# How single mutations change a nanobody's fit to a PAAR domain

The target is a PAAR domain-containing protein from Pseudomonadota, and the sequence used may be just one domain of it. The site combines strand residues with the loops around them, offering both hydrophobic and charged side chains.

Target sequence: MATRYYITLGASTTAGGTVTSASSLLALDGVKVALEGDQVSCPVCGTTGIIGLDGPRLPARHDGRQYALDGDLCLCRCDPPPRLVAVQHLCGQ

The binder is a 114-residue nanobody (VHH), numbered sequentially rather than by an antibody scheme.

Starting sequence: QVQLVESGGGLVQVGGSLRLSCVVSGSVSSSNILGWYRQAPGKRREMVADIWFDGRADYAGSVKGRFTISRDNAKKTSYLQMNNVKPEDTGVYYCRLIITESYWGQGTQVTVSS

The predicted pose of the binder on its target:
Amino acid sequence: MATRYYITLGASTTAGGTVTSASSLLALDGVKVALEGDQVSCPVCGTTGIIGLDGPRLPARHDGRQYALDGDLCLCRCDPPPRLVAVQHLCGQ
Amino acid sequence: QVQLVESGGGLVQVGGSLRLSCVVSGSVSSSNILGWYRQAPGKRREMVADIWFDGRADYAGSVKGRFTISRDNAKKTSYLQMNNVKPEDTGVYYCRLIITESYWGQGTQVTVSS
Repeated sequence: MATRYYITLGASTTAGGTVTSASSLLALDGVKVALEGDQVSCPVCGTTGIIGLDGPRLPARHDGRQYALDGDLCLCRCDPPPRLVAVQHLCGQ
Repeated sequence: QVQLVESGGGLVQVGGSLRLSCVVSGSVSSSNILGWYRQAPGKRREMVADIWFDGRADYAGSVKGRFTISRDNAKKTSYLQMNNVKPEDTGVYYCRLIITESYWGQGTQVTVSS
């Protein structure tokens, strides 16, 4: 099974953005895992994006929101939206 | 295929109101942005309003306080309520859907007359 690693607070995007919130209760080495709907900065378009999901994943949820994974979207005004890049490669789905 | 169909455009008097609708058809991720853009003759297409799947909205400064974007996720529809319209609001209004890429509608004309 190919692993898609969890996105944590402070992770980057392919456009140089940064995950700025992480609303789950899961932490990896003291850094919280982000969820769908968490905030992401984008320096290219200047809008504050939110995490959107792309691709299949396990149905686990926190407060009705699924966990963010490597390759998920920064939904900002960029076309196409940038992709999230995991900064840890120990835990995923 | 993903398609976006705008409706509700037409002639409106200065100070009047008009409501635009955009229906999205086809299979699309629920994690998306719906938006409205406009283009007047001889001008660039400009952002009017965006609404994220969680309901957060953002507006161009020129329409803030006069226009309201909303969405109904169950109907896959976005709405643009245009109030207190001005001559500079005249143009073709386009619906935009952002997911892994952007999709655009064909546009609906809004003409503000005195």

All structures here are modeled, and the effects on binding are estimates that no experiment has checked. Each mutant is made from the running best and compared with it.

## 1. I99T

Binder I99, in CDR3, only grazes target L73, L75 and P81. With I99T, the binder is predicted to hold the target more firmly, so this mutant becomes the running best.

Threonine grazes the same residues, and the contacts don't explain the gain. Possibly a smaller, more polar side chain suits a position with so little packing.

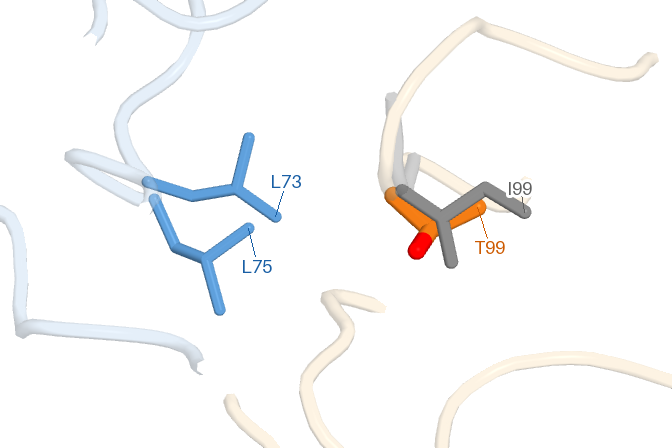
I99T beside target L73 and L75, with the old side chain in gray, the new one in orange and target residues in blue. Throughout, dashed lines are the polar contacts of just the one model drawn; the text follows the consensus of the predictions, so the two can differ.

## 2. S102D

In the running best, CDR3 residue S102 makes light contact with target D79. S102D is predicted to underperform by a wide margin and is dropped.

The new carboxylate lies near that of target D79, and the pose shifts. Binder S31 loses its hold on target E36, G52 and L53. New contacts form from binder S29 to target E36, binder I33 to target I50, and binder W52 to the target T48 backbone. Repulsion between the aspartates is the likely cause of the loss.

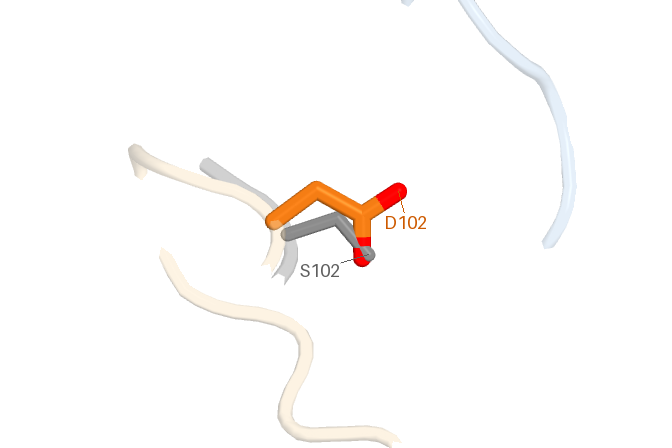
S102D with the old binder overlaid on the new pose and no target residue near enough to draw.

## 3. D50F

Binder D50, in CDR2, forms a salt bridge with target R77. Given D50F, the binder is expected to bind far worse, and the running best stays.

The mutant has no reliable modeled pose, so its contacts can't be interpreted. Phenylalanine presumably costs the charge pairing while adding bulk where a short side chain fits.

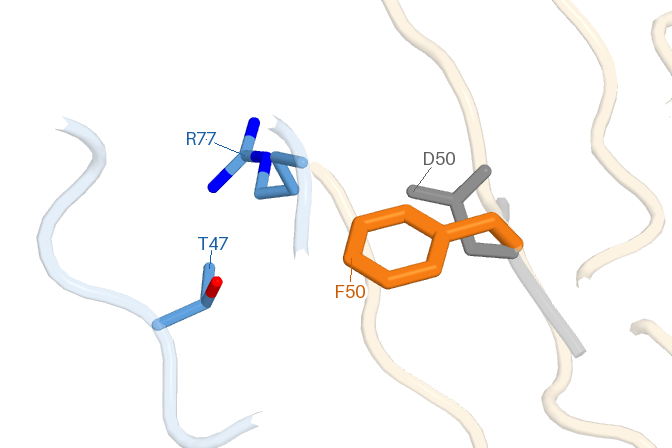
D50F shown with target T47 and R77.

## 4. S31T

Binder S31, in CDR1, hydrogen-bonds to target E36 and the L53 backbone, and rests against target G52. With S31T engineered in, the target is expected to find the binder an essentially unchanged partner. Serine stays.

Threonine keeps the bond to target E36 but packs against E36 and I50, giving up G52 and L53. Neighbors adjust too: binder W52 switches its backbone partner from target L75 to T48, binder I33 trades target C76 for I50, and binder F53 trades target E36 for G37. These exchanges seem to cancel out.

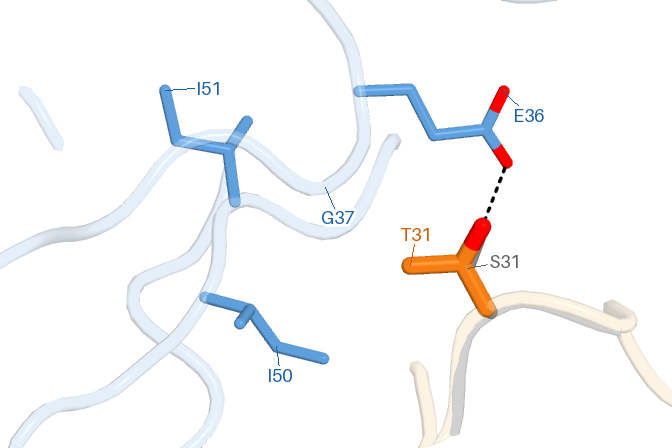
S31T with target E36, G37, I50 and I51, the old binder overlaid on the new pose.

## 5. D50E

This mutation lengthens binder D50, the salt-bridge partner of target R77, by one methylene. As far as predicted binding goes, D50E is detrimental and is not kept.

Glutamate retains the salt bridge and also packs against the arginine, so no lost contact accounts for the result. The longer, more flexible chain may cost more to hold in place. Together with D50F, this suggests that length matters here as well as charge.

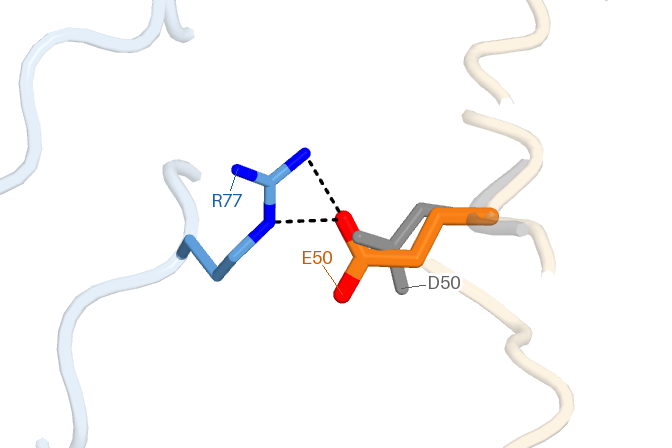
D50E next to target R77.

## 6. R56S

Binder R56, in CDR2, brushes target Q39 and I50. Of the running best and the R56S mutant, neither is predicted to be the better binder, so arginine remains.

Serine makes no consistent contact with the target. The arginine's glancing contacts apparently contribute little at this stage.

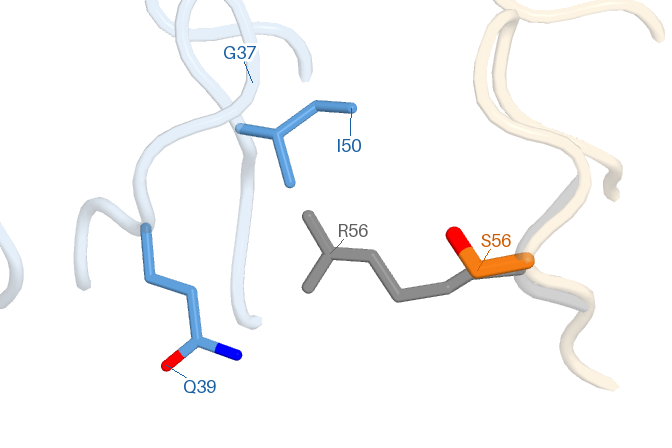
R56S shown with target G37, Q39 and I50.

## 7. N32G

Binder N32, in CDR1, has only a marginal contact with target L75. With N32G, the modeled binder holds the target much less firmly, and the mutation is discarded.

Glycine still skims target L75, but neighboring binder S31 loses its contacts with target E36, G52 and L53. Glycine allows more backbone freedom, so the asparagine may be holding CDR1 in shape. A residue can matter even when it hardly meets the target.

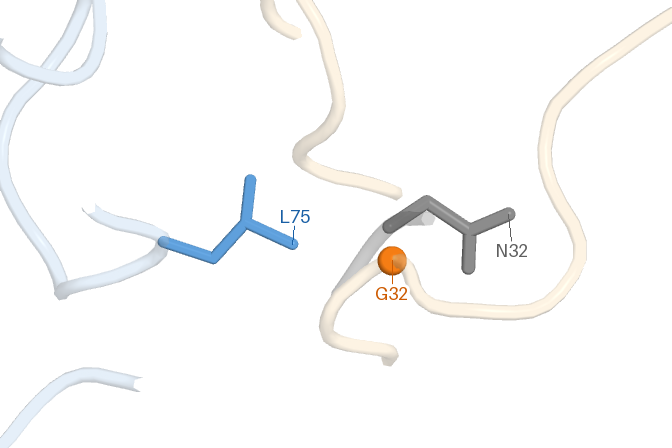
N32G beside target L75.

## 8. S29N

Binder S29, also in CDR1, just reaches target L53. S29N is predicted to outperform the running best and takes its place, with I99T retained.

Asparagine hydrogen-bonds to the target L53 backbone. Elsewhere, binder T100 now packs against target L73, while binder S31 loses its bond to target E36. The longer amide probably reaches a backbone group that serine could not use well.

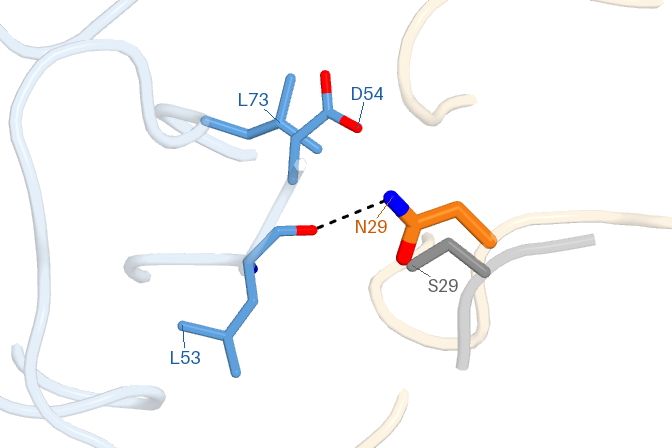
S29N shown with target L53, D54 and L73.

## 9. A57T

Binder A57, in CDR2, has no persistent contact with the target. If given A57T, the binder is predicted to bind better, and this mutation joins I99T and S29N in the running best.

Threonine makes no persistent contact either, but adjacent binder R56 now packs against target I50. The effect looks indirect. A β-branched residue favors an extended backbone and may steady this stretch of CDR2.

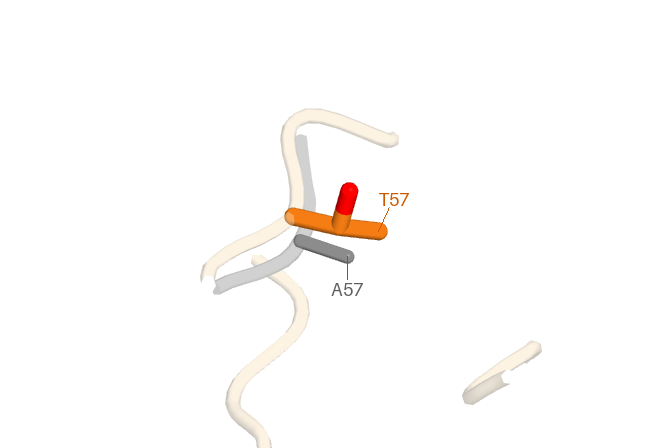
A57T, with no target residue close enough to be drawn.

## 10. T100A

Binder T100, in CDR3, packs against target L73. With T100A, the target is predicted to find the binder a looser partner, so threonine stays.

Alanine makes only faint contacts with target D54, L73, P80, P81 and R83. Binder S102 swaps its packing against target D79 for a hydrogen bond. That apparently fails to repay the loss of a snug contact with the leucine.

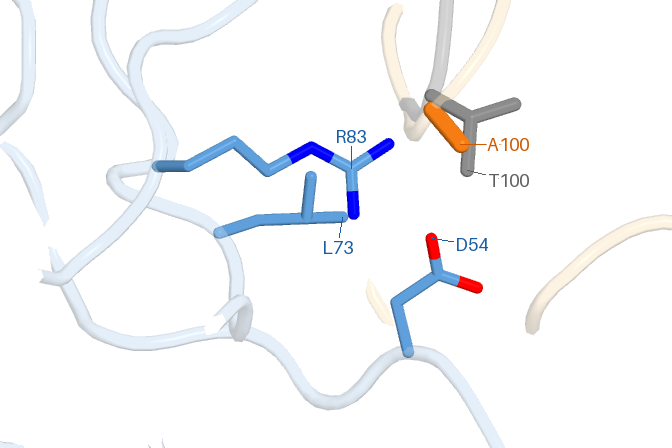
T100A shown with target D54, L73 and R83.

## 11. S102D

S102D returns in the updated running best, where binder S102 packs against target D79. For predicted binding, it is strongly detrimental and is again left out.

Aspartate keeps the packing but puts like charges side by side. The same large penalty in both backgrounds supports repulsion from target D79 as the explanation.

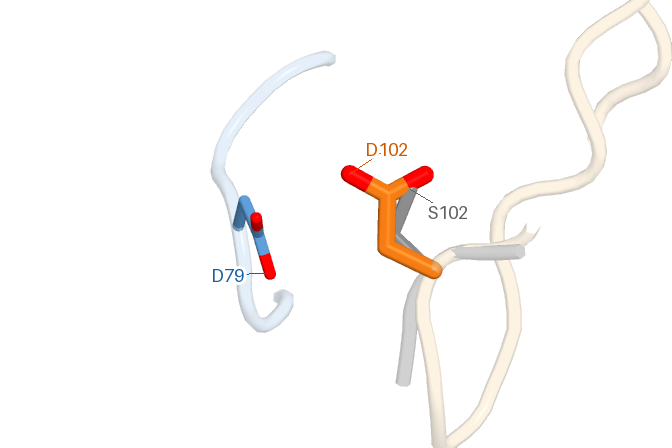
S102D next to target D79.

## 12. S31H

Binder S31 now rests against target G52 and hydrogen-bonds to the target L53 backbone. Between the running best and the S31H mutant, the predicted better binder is the running best, by far.

Histidine sits against target E36 and G37 instead. Binder N29 loses its bond to target L53, binder F53 leaves target E36, and binder W52 switches from the target L75 backbone to T48. Binder I98 gains packing against target L75. The ring is probably too large for the space beside target G52 and displaces CDR1.

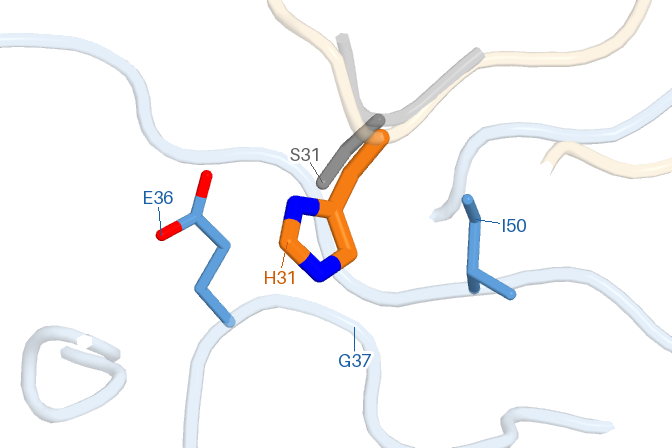
S31H with target E36, G37 and I50, the old binder overlaid on the new pose.

## 13. W52S

Binder W52, in CDR2, lies against target T47 and I50 and hydrogen-bonds to the target L75 backbone. With W52S, the binder is predicted to hold the target far less firmly, and tryptophan is retained.

Serine scarcely reaches target I50. Binder I33 and I98 also lose their packing against target C76 and P81, respectively, although binder S31 regains its bond to target E36. The indole supplies both a broad surface and a hydrogen-bond donor, and removing it seems to loosen the wider interface.

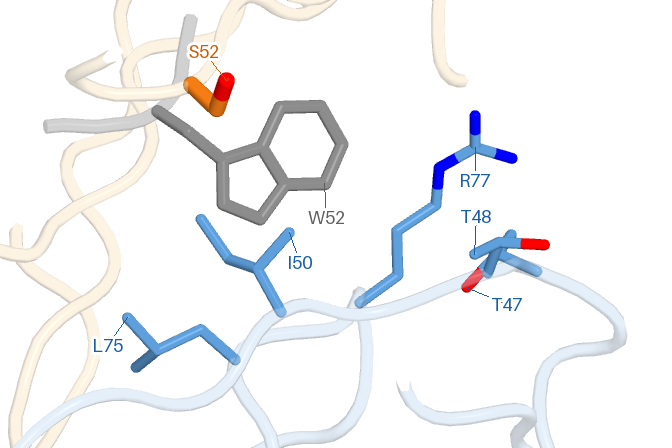
W52S shown with target T47, T48, I50, L75 and R77.

## 14. N29D

Binder N29 hydrogen-bonds to the target L53 backbone. N29D is predicted to fall far short of the running best and is dropped.

The bond disappears, and the new negative charge sits near target D54. Binder R56 and T100 also lose their packing against target I50 and L73, respectively. Aspartate is nearly the same shape as asparagine, so the likely problems are charge repulsion and the missing amide donor.

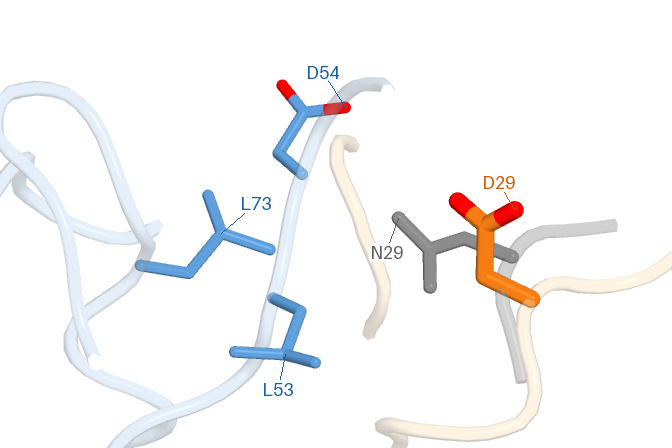
N29D shown with target L53, D54 and L73.

## 15. F53N

Binder F53, in CDR2, packs against target E36, I50 and L75. Given F53N, the binder is expected to bind much worse, so the running best is unchanged.

Asparagine only grazes target I50 and L75, and binder R56 and T100 again lose their packing. A small polar group probably cannot cover this hydrophobic patch as an aromatic ring does.

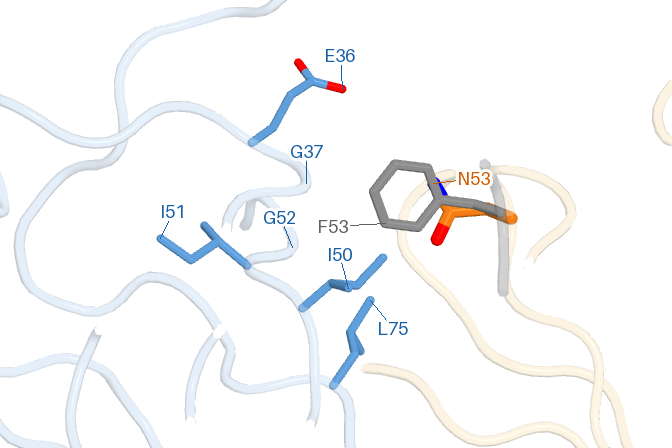
F53N shown with target E36, G37, I50, I51, G52 and L75.

## 16. S31I

This mutation puts a branched hydrophobic residue at binder S31, which contacts target G52 and the L53 backbone. With S31I, the target is expected to find the binder a looser partner, and serine stays.

Isoleucine packs against target E36 instead. Binder N29 loses its bond to target L53, and binder I33 moves from target L75 and C76 to I50. As with threonine, binder W52 gains a bond to the target T48 backbone and binder F53 meets target G37. The position appears to prefer a small hydroxyl side chain, since threonine was tolerated in an earlier background while isoleucine and histidine both cost predicted binding.

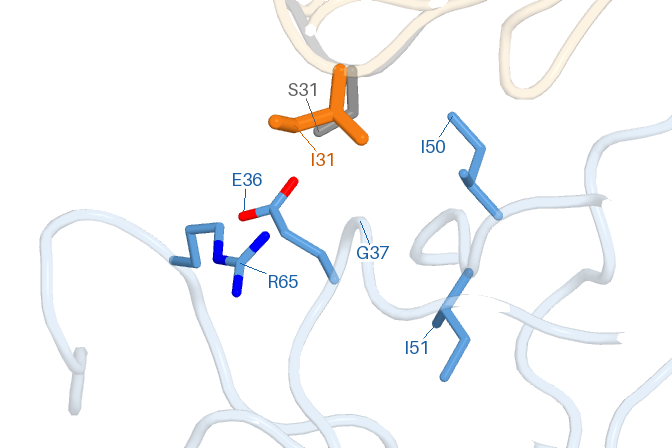
S31I with target E36, G37, I50, I51 and R65, the old binder overlaid on the new pose.

## 17. F53Y

This mutation adds a hydroxyl to binder F53, whose ring lies against target E36, I50 and L75. As far as predicted binding goes, F53Y is about neutral, and phenylalanine is kept.

Tyrosine preserves the packing against target I50 and L75, gives up E36, and hydrogen-bonds to the backbone of target G37 and I51. Those bonds may only repay the cost of taking the hydroxyl out of water. Alongside F53N, this points to the ring as the important feature.

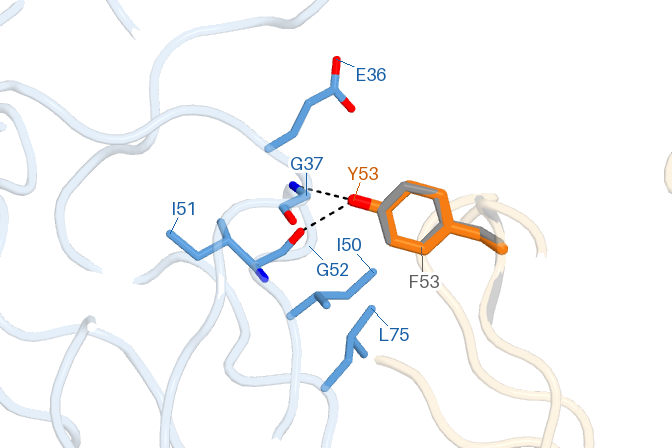
F53Y shown with target E36, G37, I50, I51, G52 and L75.

## 18. R96N

Binder R96, in CDR3, forms a salt bridge with target D79 and a hydrogen bond to the target R77 backbone. Of the running best and the R96N mutant, the running best is predicted to be the better binder, and it stays.

Asparagine has no stable contact with the target. Binder framework residue M47 comes away from target R77 and binder R56 from target I50, while binder F53 gains contact with target G52. Asparagine likely lacks both the reach and the charge to engage this loop.

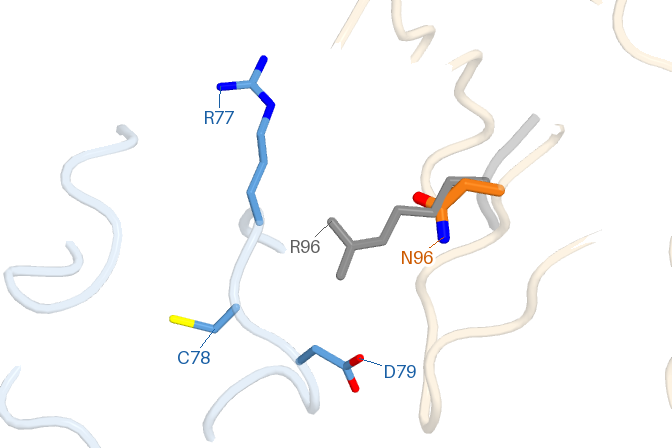
R96N shown with target R77, C78 and D79.

## The best design

The overall best carries S29N, A57T and I99T. It is predicted to bind far better than the starting design, and its interface is modeled with confidence.

Final sequence: QVQLVESGGGLVQVGGSLRLSCVVSGSVNSSNILGWYRQAPGKRREMVADIWFDGRTDYAGSVKGRFTISRDNAKKTSYLQMNNVKPEDTGVYYCRLITTESYWGQGTQVTVSS

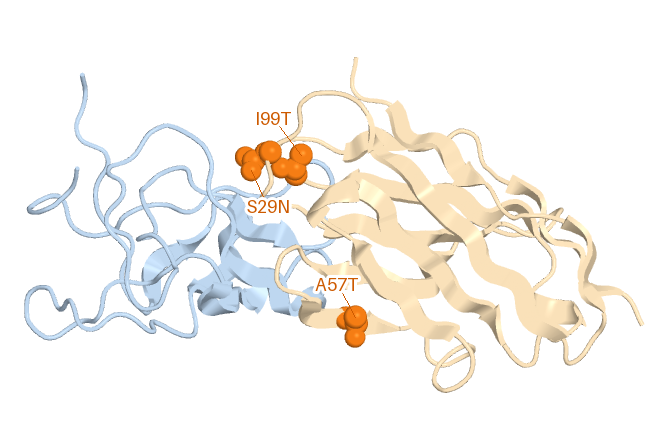
The final complex, with the target in pale blue, the binder in pale orange and the side chains that differ from the start as orange spheres.

## What this target wants from a binder

The predictions favor aromatic side chains over the patch around target I50 and L75: tryptophan at binder position 52, and phenylalanine or tyrosine at 53. Binder T100 adds useful packing against target L73. Binder I33 and I98 also pack in the model, though neither was mutated.

The charged target loop favors complementary partners. Binder D50 pairs with target R77, as does the untested D58, and binder R96 pairs with target D79. At binder position 50, the short aspartate is preferred even to glutamate.

In CDR1, the models favor a neutral amide at 29 and a small hydroxyl residue at 31, where N29 and S31 bond to the target L53 backbone. They also favor keeping binder N32 and placing threonine at 57 and 99, despite little or no direct contact.

The predictions argue against negative charge at binder positions 29 and 102, near target D54 and D79. They also disfavor bulk at 31 or 50, glycine at 32, and shorter side chains at 52, 53, 96 or 100.